# Reading a nanobody interface, one replacement at a time

Our target was ribosomal RNA small subunit methyltransferase E from Aliicoccus persicus.

Target sequence: MQRYFTAQDVEIDDLIVMSQEDTHHMKNVMRMATDDTIEIVDNKSQLFVAKIETIDERVRVRVIEARVDKSELPVETTLFVPLLKGDKLDWLLQKATELGAVHIKLYEADRAVVKLDQKKKEKKLQRFEKIVKEAAEQSKRLKVPSLKFVGNAKSLTIDDYDRFFIAYERLSGDASKQLNRMLTDDLKRIACIFGPEGGFSNAEVESLHDANAVRLGPRILRAETAPLYFLSALSIKYE

Starting nanobody: QVQLVESGGGLVQPGRSLRLSCAASGYLSGVLRVAWYRQAPGKQRELVASIFLNGTTKYADSVKGRFTISRDNGKNTVYLQMNSLKPEDTAVYYCNVKTKEYWGQGTQVTVSS

The predicted pose of the binder on its target:
């Protein structure tokens, strides 16, 4: 059963007019018919089953059933990730969505090779939003991760979170246990910042001095892998 | 969280030395920065020295060349070596890992004839 997201608040018996994009996917890609059923997630992350009532320029579905879903991580996770080379960022966005990220913030890392002006950021954001939306649908999420370009490390506010981590691979082996000790039951909003291929600059480390440094296991992880390790650790701890 | 206890203060004559210790009860090796602050009577608390996990150190101008900060992660301890002490170094000295977290009682340093 295909899952789609709506910006509306939904109740049983509502008639939902599907977006042009979702209509195209339902009609032309999936070749759905009248009386076929789909899943709808509303603006409040509530899950419903709906039946296709009409198929014309826009598909219309009737909400027939509310369902309980517990697929979301019980913690609100924010990833601060740098721009990465090639397809690595696309892959990261897809896999972080599958692993339960809620907010993905693209920050300006000092040692990032990739740099974008404002126009390129806006165009890339539209494409990234499609990637995370599709990944959220495929993985049966109740949320599409939010995406935002933010400033450099100096502009970040650590105090917005119950716990703010920095994934810092130069830590001694003792630091590999720090993540587990710091993932406590009282946390609701967790963030982690990850460095680019070239690592964090000294200035970035100094500006983030109140963050909690953690090493993500005993091996060296690629920049696109580190966020996935972190999310997997959250799943093991909190699910 | 890391709990910190300062020690090693005392009364000393000008020109002498003291070594302050900051013992952590928690895991220090995951802490990006440890810093020493001081507060003299009637003055604002000021940063004296800091040491970062990457080895970088920073000092207030008033103590540069006289004070040395170091950390021993194996002993969960940060040190402040204070040489050539002056009366203006008289203060309560605190170690801290996060400026918005708990401040301990500190350790009194008095430099007087």
């Amino acid at each position: 059963m295909q899952r789609y997201f709506t910006a509306q608040d939904v109740e049983i018996d509502d008639l939902i007019v599907m977006s042009q994009e979702d209509t195209h996917h339902m009609k032309n890609v999936m070749r759905m018919a009248t009386d076929d059923t789909i899943e709808i997630v509303d603006n409040k992350s509530q899950l419903f089953v709906a039946k296709i009532e009409t198929i014309d320029e826009r598909v219309r579905v009737r909400v027939i059933e509310a369902r309980v879903d517990k697929s979301e991580l019980p913690v609100e996770t924010t990833l601060f990730v740098p721009l990465l080379k090639g397809d690595k960022l696309d892959w990261l966005l897809q896999k972080a969505t599958e692993l339960g990220a809620v907010h993905i913030k693209l920050y300006e890392a000092d040692r990032a090779v990739v740099k974008l002006d404002q126009k390129k950021k806006e165009k890339k954001l539209q494409r990234f939003e499609k990637i995370v939306k599709e990944a959220a649908e495929q993985s049966k999420r109740l949320k599409v991760p939010s995406l935002k370009f933010v400033g450099n490390a100096k502009s970040l506010t650590i105090d917005d979170y119950d716990r703010f981590f920095i994934a810092y691979e130069r830590l001694s082996g003792d630091a590999s246990k720090q993540l587990n000790r710091m993932l406590t039951d009282d946390l609701k909003r967790i963030a982690c910042i990850f460095g680019p291929e070239g690592g964090f600059s000294n200035a970035e480390v100094e500006s983030l001095h109140d963050a909690n440094a953690v090493r993500l296991g005993p091996r060296i992880l690629r920049a696109e892998t580190a966020p996935l390790y972190f999310l997997s650790a959250l799943s093991i701890k909190y699910e | 969280q890391v709990q910190l206890v300062e020690s090693g203060g005392g009364l000393v004559q000008p020109g002498r030395s003291l070594r302050l210790s900051c013992a952590a009860s928690g895991y220090l090796s995951g802490v990006l920065r440890v810093a020493w602050y001081r507060q003299a009577p009637g003055k604002q608390r000021e940063l004296v020295a800091s040491i970062f996990l990457n080895g970088t150190t920073k000092y207030a101008d008033s103590v540069k060349g006289r004070f040395t900060i170091s950390r021993d992660n194996g002993k969960n301890t940060v040190y402040l070596q204070m040489n050539s002490l002056k009366p203006e170094d008289t203060a309560v000295y605190y170690c801290n890992v996060k400026t918005k977290e708990y401040w301990g009682q500190g350790t009194q340093v008095t430099v007087s004839s």

Every structure and outcome here was predicted by computer, and none was measured.

## Round 1: K98S

We began in the binder's CDR3 with K98S, numbering straight along each chain, and the predicted effect was negative. The lysine had rested against target D210 and made hydrogen bonds to that residue's backbone and to target N212. With serine, the nanobody could not be placed reliably, so there were no new contacts to read. Presumably such a short side chain could not span the same gap. The starting design remained the current lead.

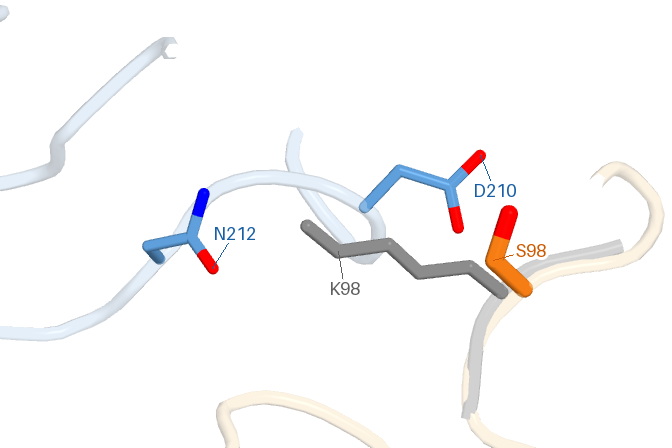
Binder replacement K98S, with the old side chain in gray, the new one in orange, and target D210 and N212 in blue. Each close-up shows one of several predicted models, with close polar atoms joined by dashes; the text counts only contacts that most of the models share.

## Round 2: F52Y

Next came F52Y, in CDR2, which left predicted binding about the same. Either ring lay against target E206, and the added hydroxyl found no hydrogen-bonding partner on the target. Elsewhere, binder K58 gained packing against E206, while binder R33 lost its hydrogen bond to target H209. The phenylalanine stayed.

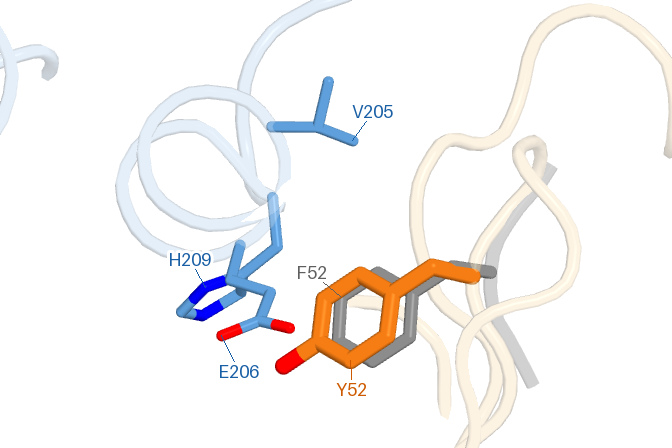
Binder replacement F52Y beside target V205, E206 and H209.

## Round 3: N54T

With N54T, also in CDR2, the modelled interface improved. Asparagine had offered a hydrogen bond to target N202. Threonine bonded to target E206 instead, and nestled against N202, V205 and E206 along a helix. It carries both a hydroxyl and a methyl group, which plausibly suited this partly polar, partly greasy surface.

The neighbours changed too. Binder T56 gained packing and a hydrogen bond with E206, and binder F52 reached target H209. In exchange, binder K58 lost its salt bridge to E206, and binder R33 its hydrogen bond to H209. This variant became the current lead.

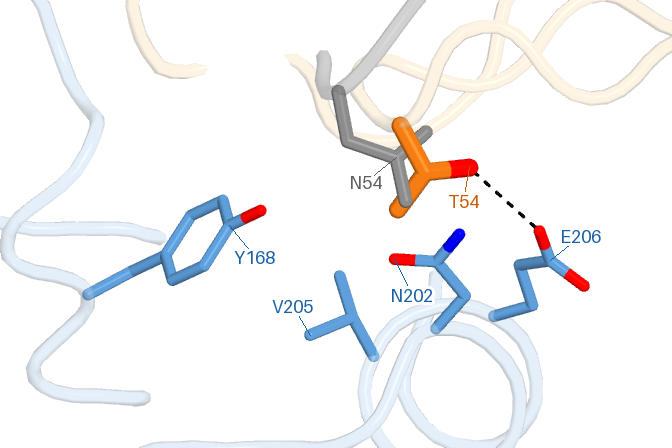
Binder replacement N54T with target Y168, N202, V205 and E206.

## Round 4: F52R

Back at position 52, the F52R variant was predicted to bind far worse. The phenylalanine had been lying across target E206 and H209, and arginine gave no trustworthy arrangement of the complex. You might have expected a positive charge to pair with that glutamate. But since tyrosine had been tolerated, the likelier reading was that this spot favored an aromatic ring. F52 was kept.

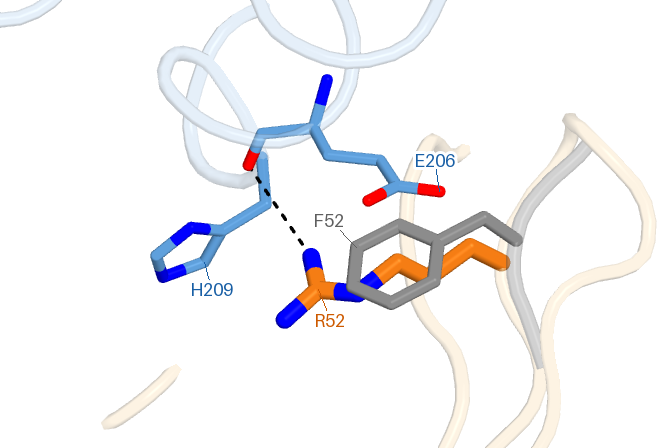
Binder replacement F52R near target E206 and H209.

## Round 5: V97G

The CDR3 replacement V97G had an essentially neutral predicted effect. Valine only grazed target D210, as did glycine, so there seemed to be little to lose at the interface. Binder R33 recovered its hydrogen bond to target H209 without evident benefit, and the current lead was unchanged.

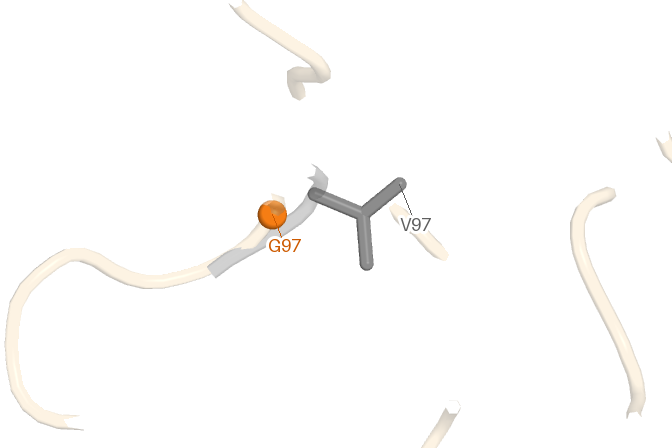
Binder replacement V97G, with no target residue near enough to be drawn.

## Round 6: T99I

Further along CDR3, T99I left the modelled interaction about as strong as before. Threonine and isoleucine each just brushed target D210. The extra hydrophobic bulk apparently found nothing to cover, and it was not carried forward.

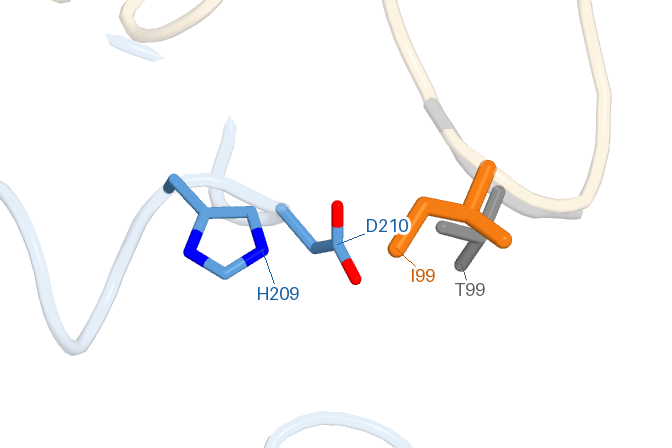
Binder replacement T99I near target H209 and D210.

## Round 7: S29F

Over in CDR1, S29F made no real difference to predicted binding. Serine had skimmed target L171, S172 and A175, whereas phenylalanine settled against target Q178. Meanwhile, binder K98 lost its hydrogen bond to the backbone of target D210. The gain and loss may have cancelled, or both may have mattered little. Serine stayed.

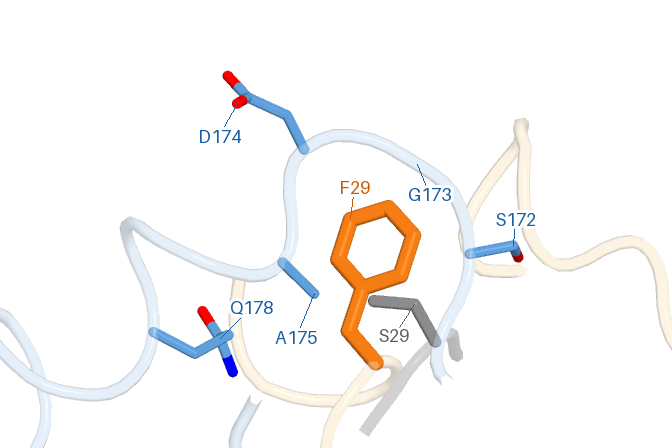
Binder replacement S29F alongside target S172, G173, D174, A175 and Q178.

## Round 8: L53I

Then came L53I in CDR2, and predicted binding was stronger. Leucine had touched target Y168 and L171, both loop residues, while isoleucine kept only Y168. So the contacts did not explain the gain. Isoleucine branches closer to the backbone and might have steadied the binder's loop, but that was conjecture. The current lead now carried N54T and L53I.

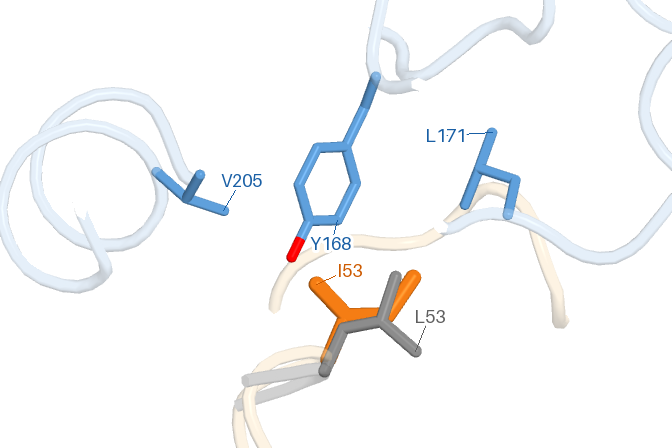
Binder replacement L53I with target Y168, L171 and V205.

## Round 9: L32I

The same exchange in CDR1, L32I, made the modelled interaction stronger. In the current lead, leucine had contacted target H209, A211 and A213. Isoleucine held on to these and added target I166 and V205, suggesting that its shape fitted this largely hydrophobic patch between strand and helix more snugly.

Elsewhere, binder I53 picked up target L171, binder F52 lost contact with H209, and binder K98 lost its hydrogen bond to target N212. L32I joined the current lead.

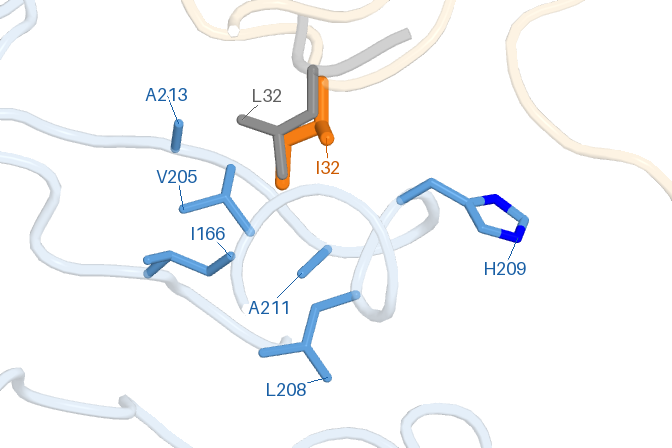
Binder replacement L32I among target I166, V205, L208, H209, A211 and A213.

## Round 10: I32M

With I32M at that position, the modelled interface deteriorated sharply. Methionine still reached target I166, V205, H209 and A213, losing only A211, and binder F52 regained H209. That modest shift hardly accounted for so large a drop. Perhaps a long, flexible chain filled the space less well than the compact, branched isoleucine or leucine. I32 was retained.

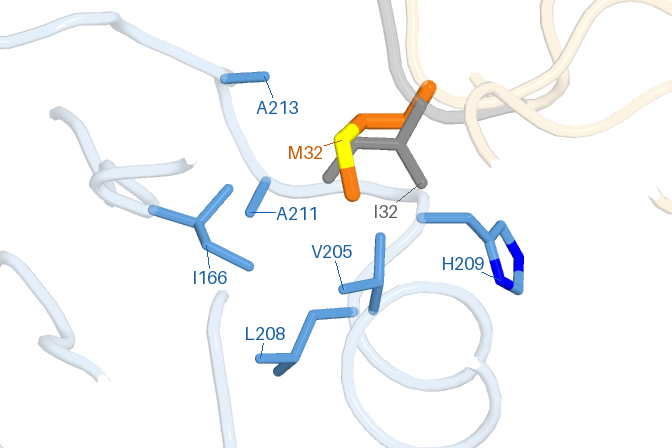
Binder replacement I32M among target I166, V205, L208, H209, A211 and A213.

## Round 11: T56N

The T56N variant, in CDR2, was predicted to bind about equally well. Like threonine, asparagine sat against target E206 and hydrogen-bonded to it. A hydroxyl and an amide can each donate to a carboxylate, which probably made them interchangeable here. The current lead kept threonine.

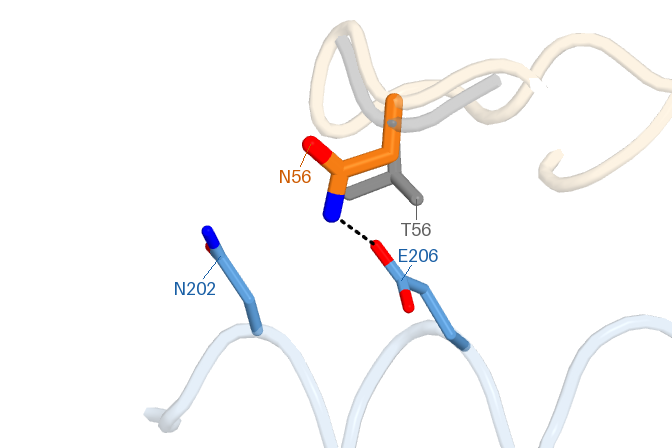
Binder replacement T56N beside target N202 and E206.

## Round 12: I32Y

For I32Y, back in CDR1, the predicted effect was strongly negative. Isoleucine had been tucked among target I166, V205, H209, A211 and A213, but with tyrosine no dependable binding geometry emerged. A large ring with a polar tip was probably too much for that confined, greasy space. Isoleucine stayed in place.

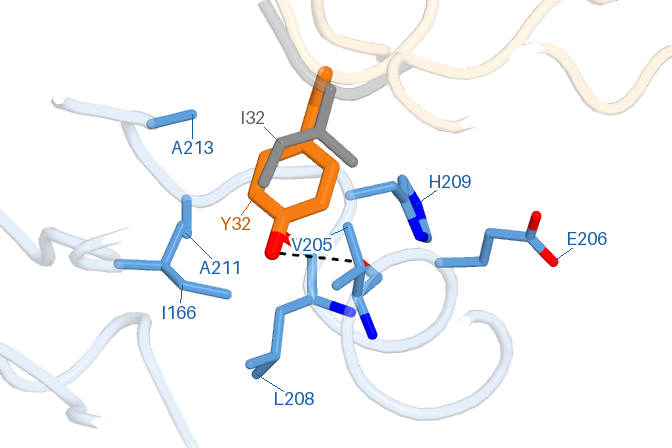
Binder replacement I32Y with target I166, V205, L208, H209, A211 and A213.

## Round 13: R33P

Next door, R33P made predicted binding much weaker. Proline still touched target H209, as arginine had, but binder I32 lost its own contact with that histidine. Proline restricts the backbone and removes its amide hydrogen, so it may have distorted the segment that positioned I32. Losing arginine's length and charge could also have contributed. The replacement was dropped.

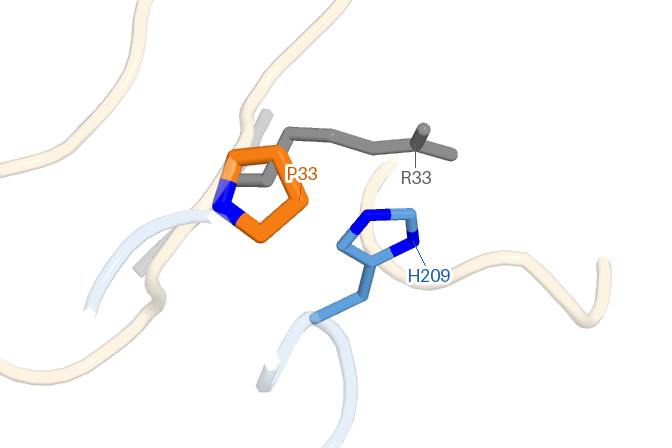
Binder replacement R33P next to target H209.

## Round 14: Y27L

Earlier in CDR1, Y27L left the modelled interface about as good as before. Tyrosine had leaned on Q178 and R181 of a target helix, and leucine scarcely reached them. Those contacts therefore seemed to contribute little. The current lead retained tyrosine.

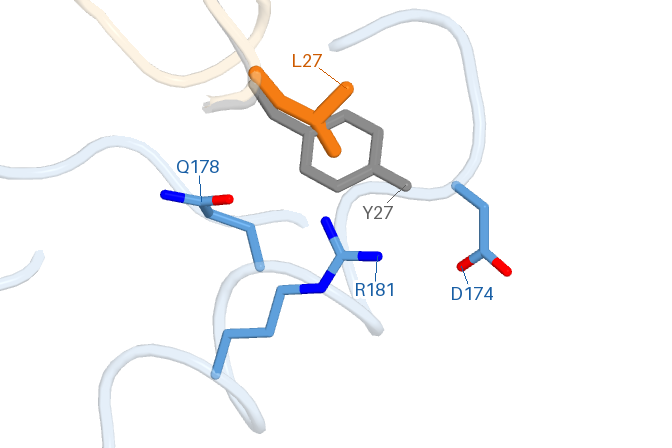
Binder replacement Y27L near target D174, Q178 and R181.

## Round 15: G30T

With G30T, also in CDR1, predicted binding held roughly steady. Glycine had made a backbone-to-backbone hydrogen bond with A213, in a target strand. Threonine preserved it and added contacts with target Q178 and M182. There was evidently room for a side chain, but no clear reward, and glycine stayed.

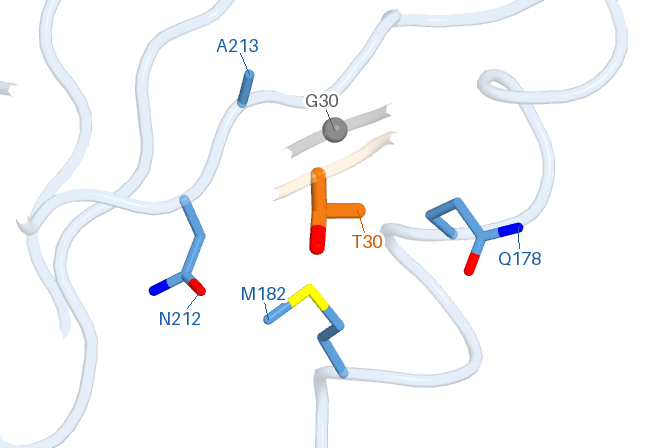
Binder replacement G30T with target Q178, M182, N212 and A213.

## What the predictions favored

The best design of the series carried L32I, L53I and N54T. It was predicted to bind far better than the start, although confidence in its modelled interface was only moderate.

Final nanobody: QVQLVESGGGLVQPGRSLRLSCAASGYLSGVIRVAWYRQAPGKQRELVASIFITGTTKYADSVKGRFTISRDNGKNTVYLQMNSLKPEDTAVYYCNVKTKEYWGQGTQVTVSS

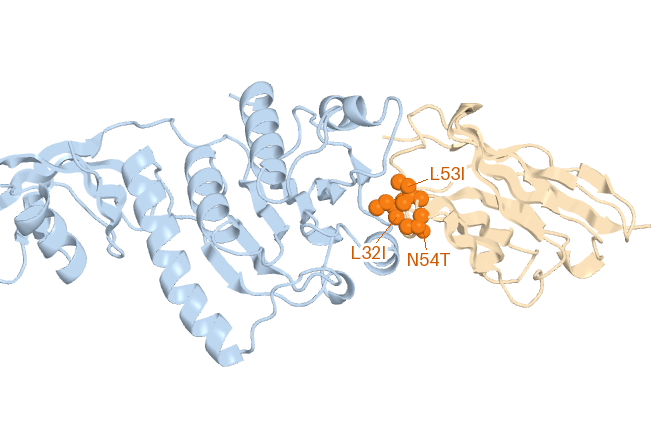
The whole final complex, with the target in pale blue, the binder in pale orange, and the side chains changed by L32I, L53I and N54T as orange spheres.

So what did this target ask of a binder? The predictions favored a close fit around the target helix bearing N202, V205 and E206, and the neighbouring patch of I166, H209, A211 and A213. Among the residues tried, that meant isoleucine at binder position 32, isoleucine at 53 facing target Y168 and L171, and threonine at 54. Around target E206, they also favored an aromatic ring at binder position 52, and accepted either threonine or asparagine as the hydrogen-bond donor at 56.

The backbone bond from binder position 30 to target A213 persisted, as did the salt bridge from binder K100 to target D159, though neither was tested by removal. Lysine was preferred to serine at binder position 98 in the starting design, even though it was no longer among the main contacts at the end. Binder positions 27, 29, 30, 97 and 99 tolerated their replacements without benefit. Above all, the predictions argued against methionine or tyrosine at binder position 32, proline at 33 and arginine at 52.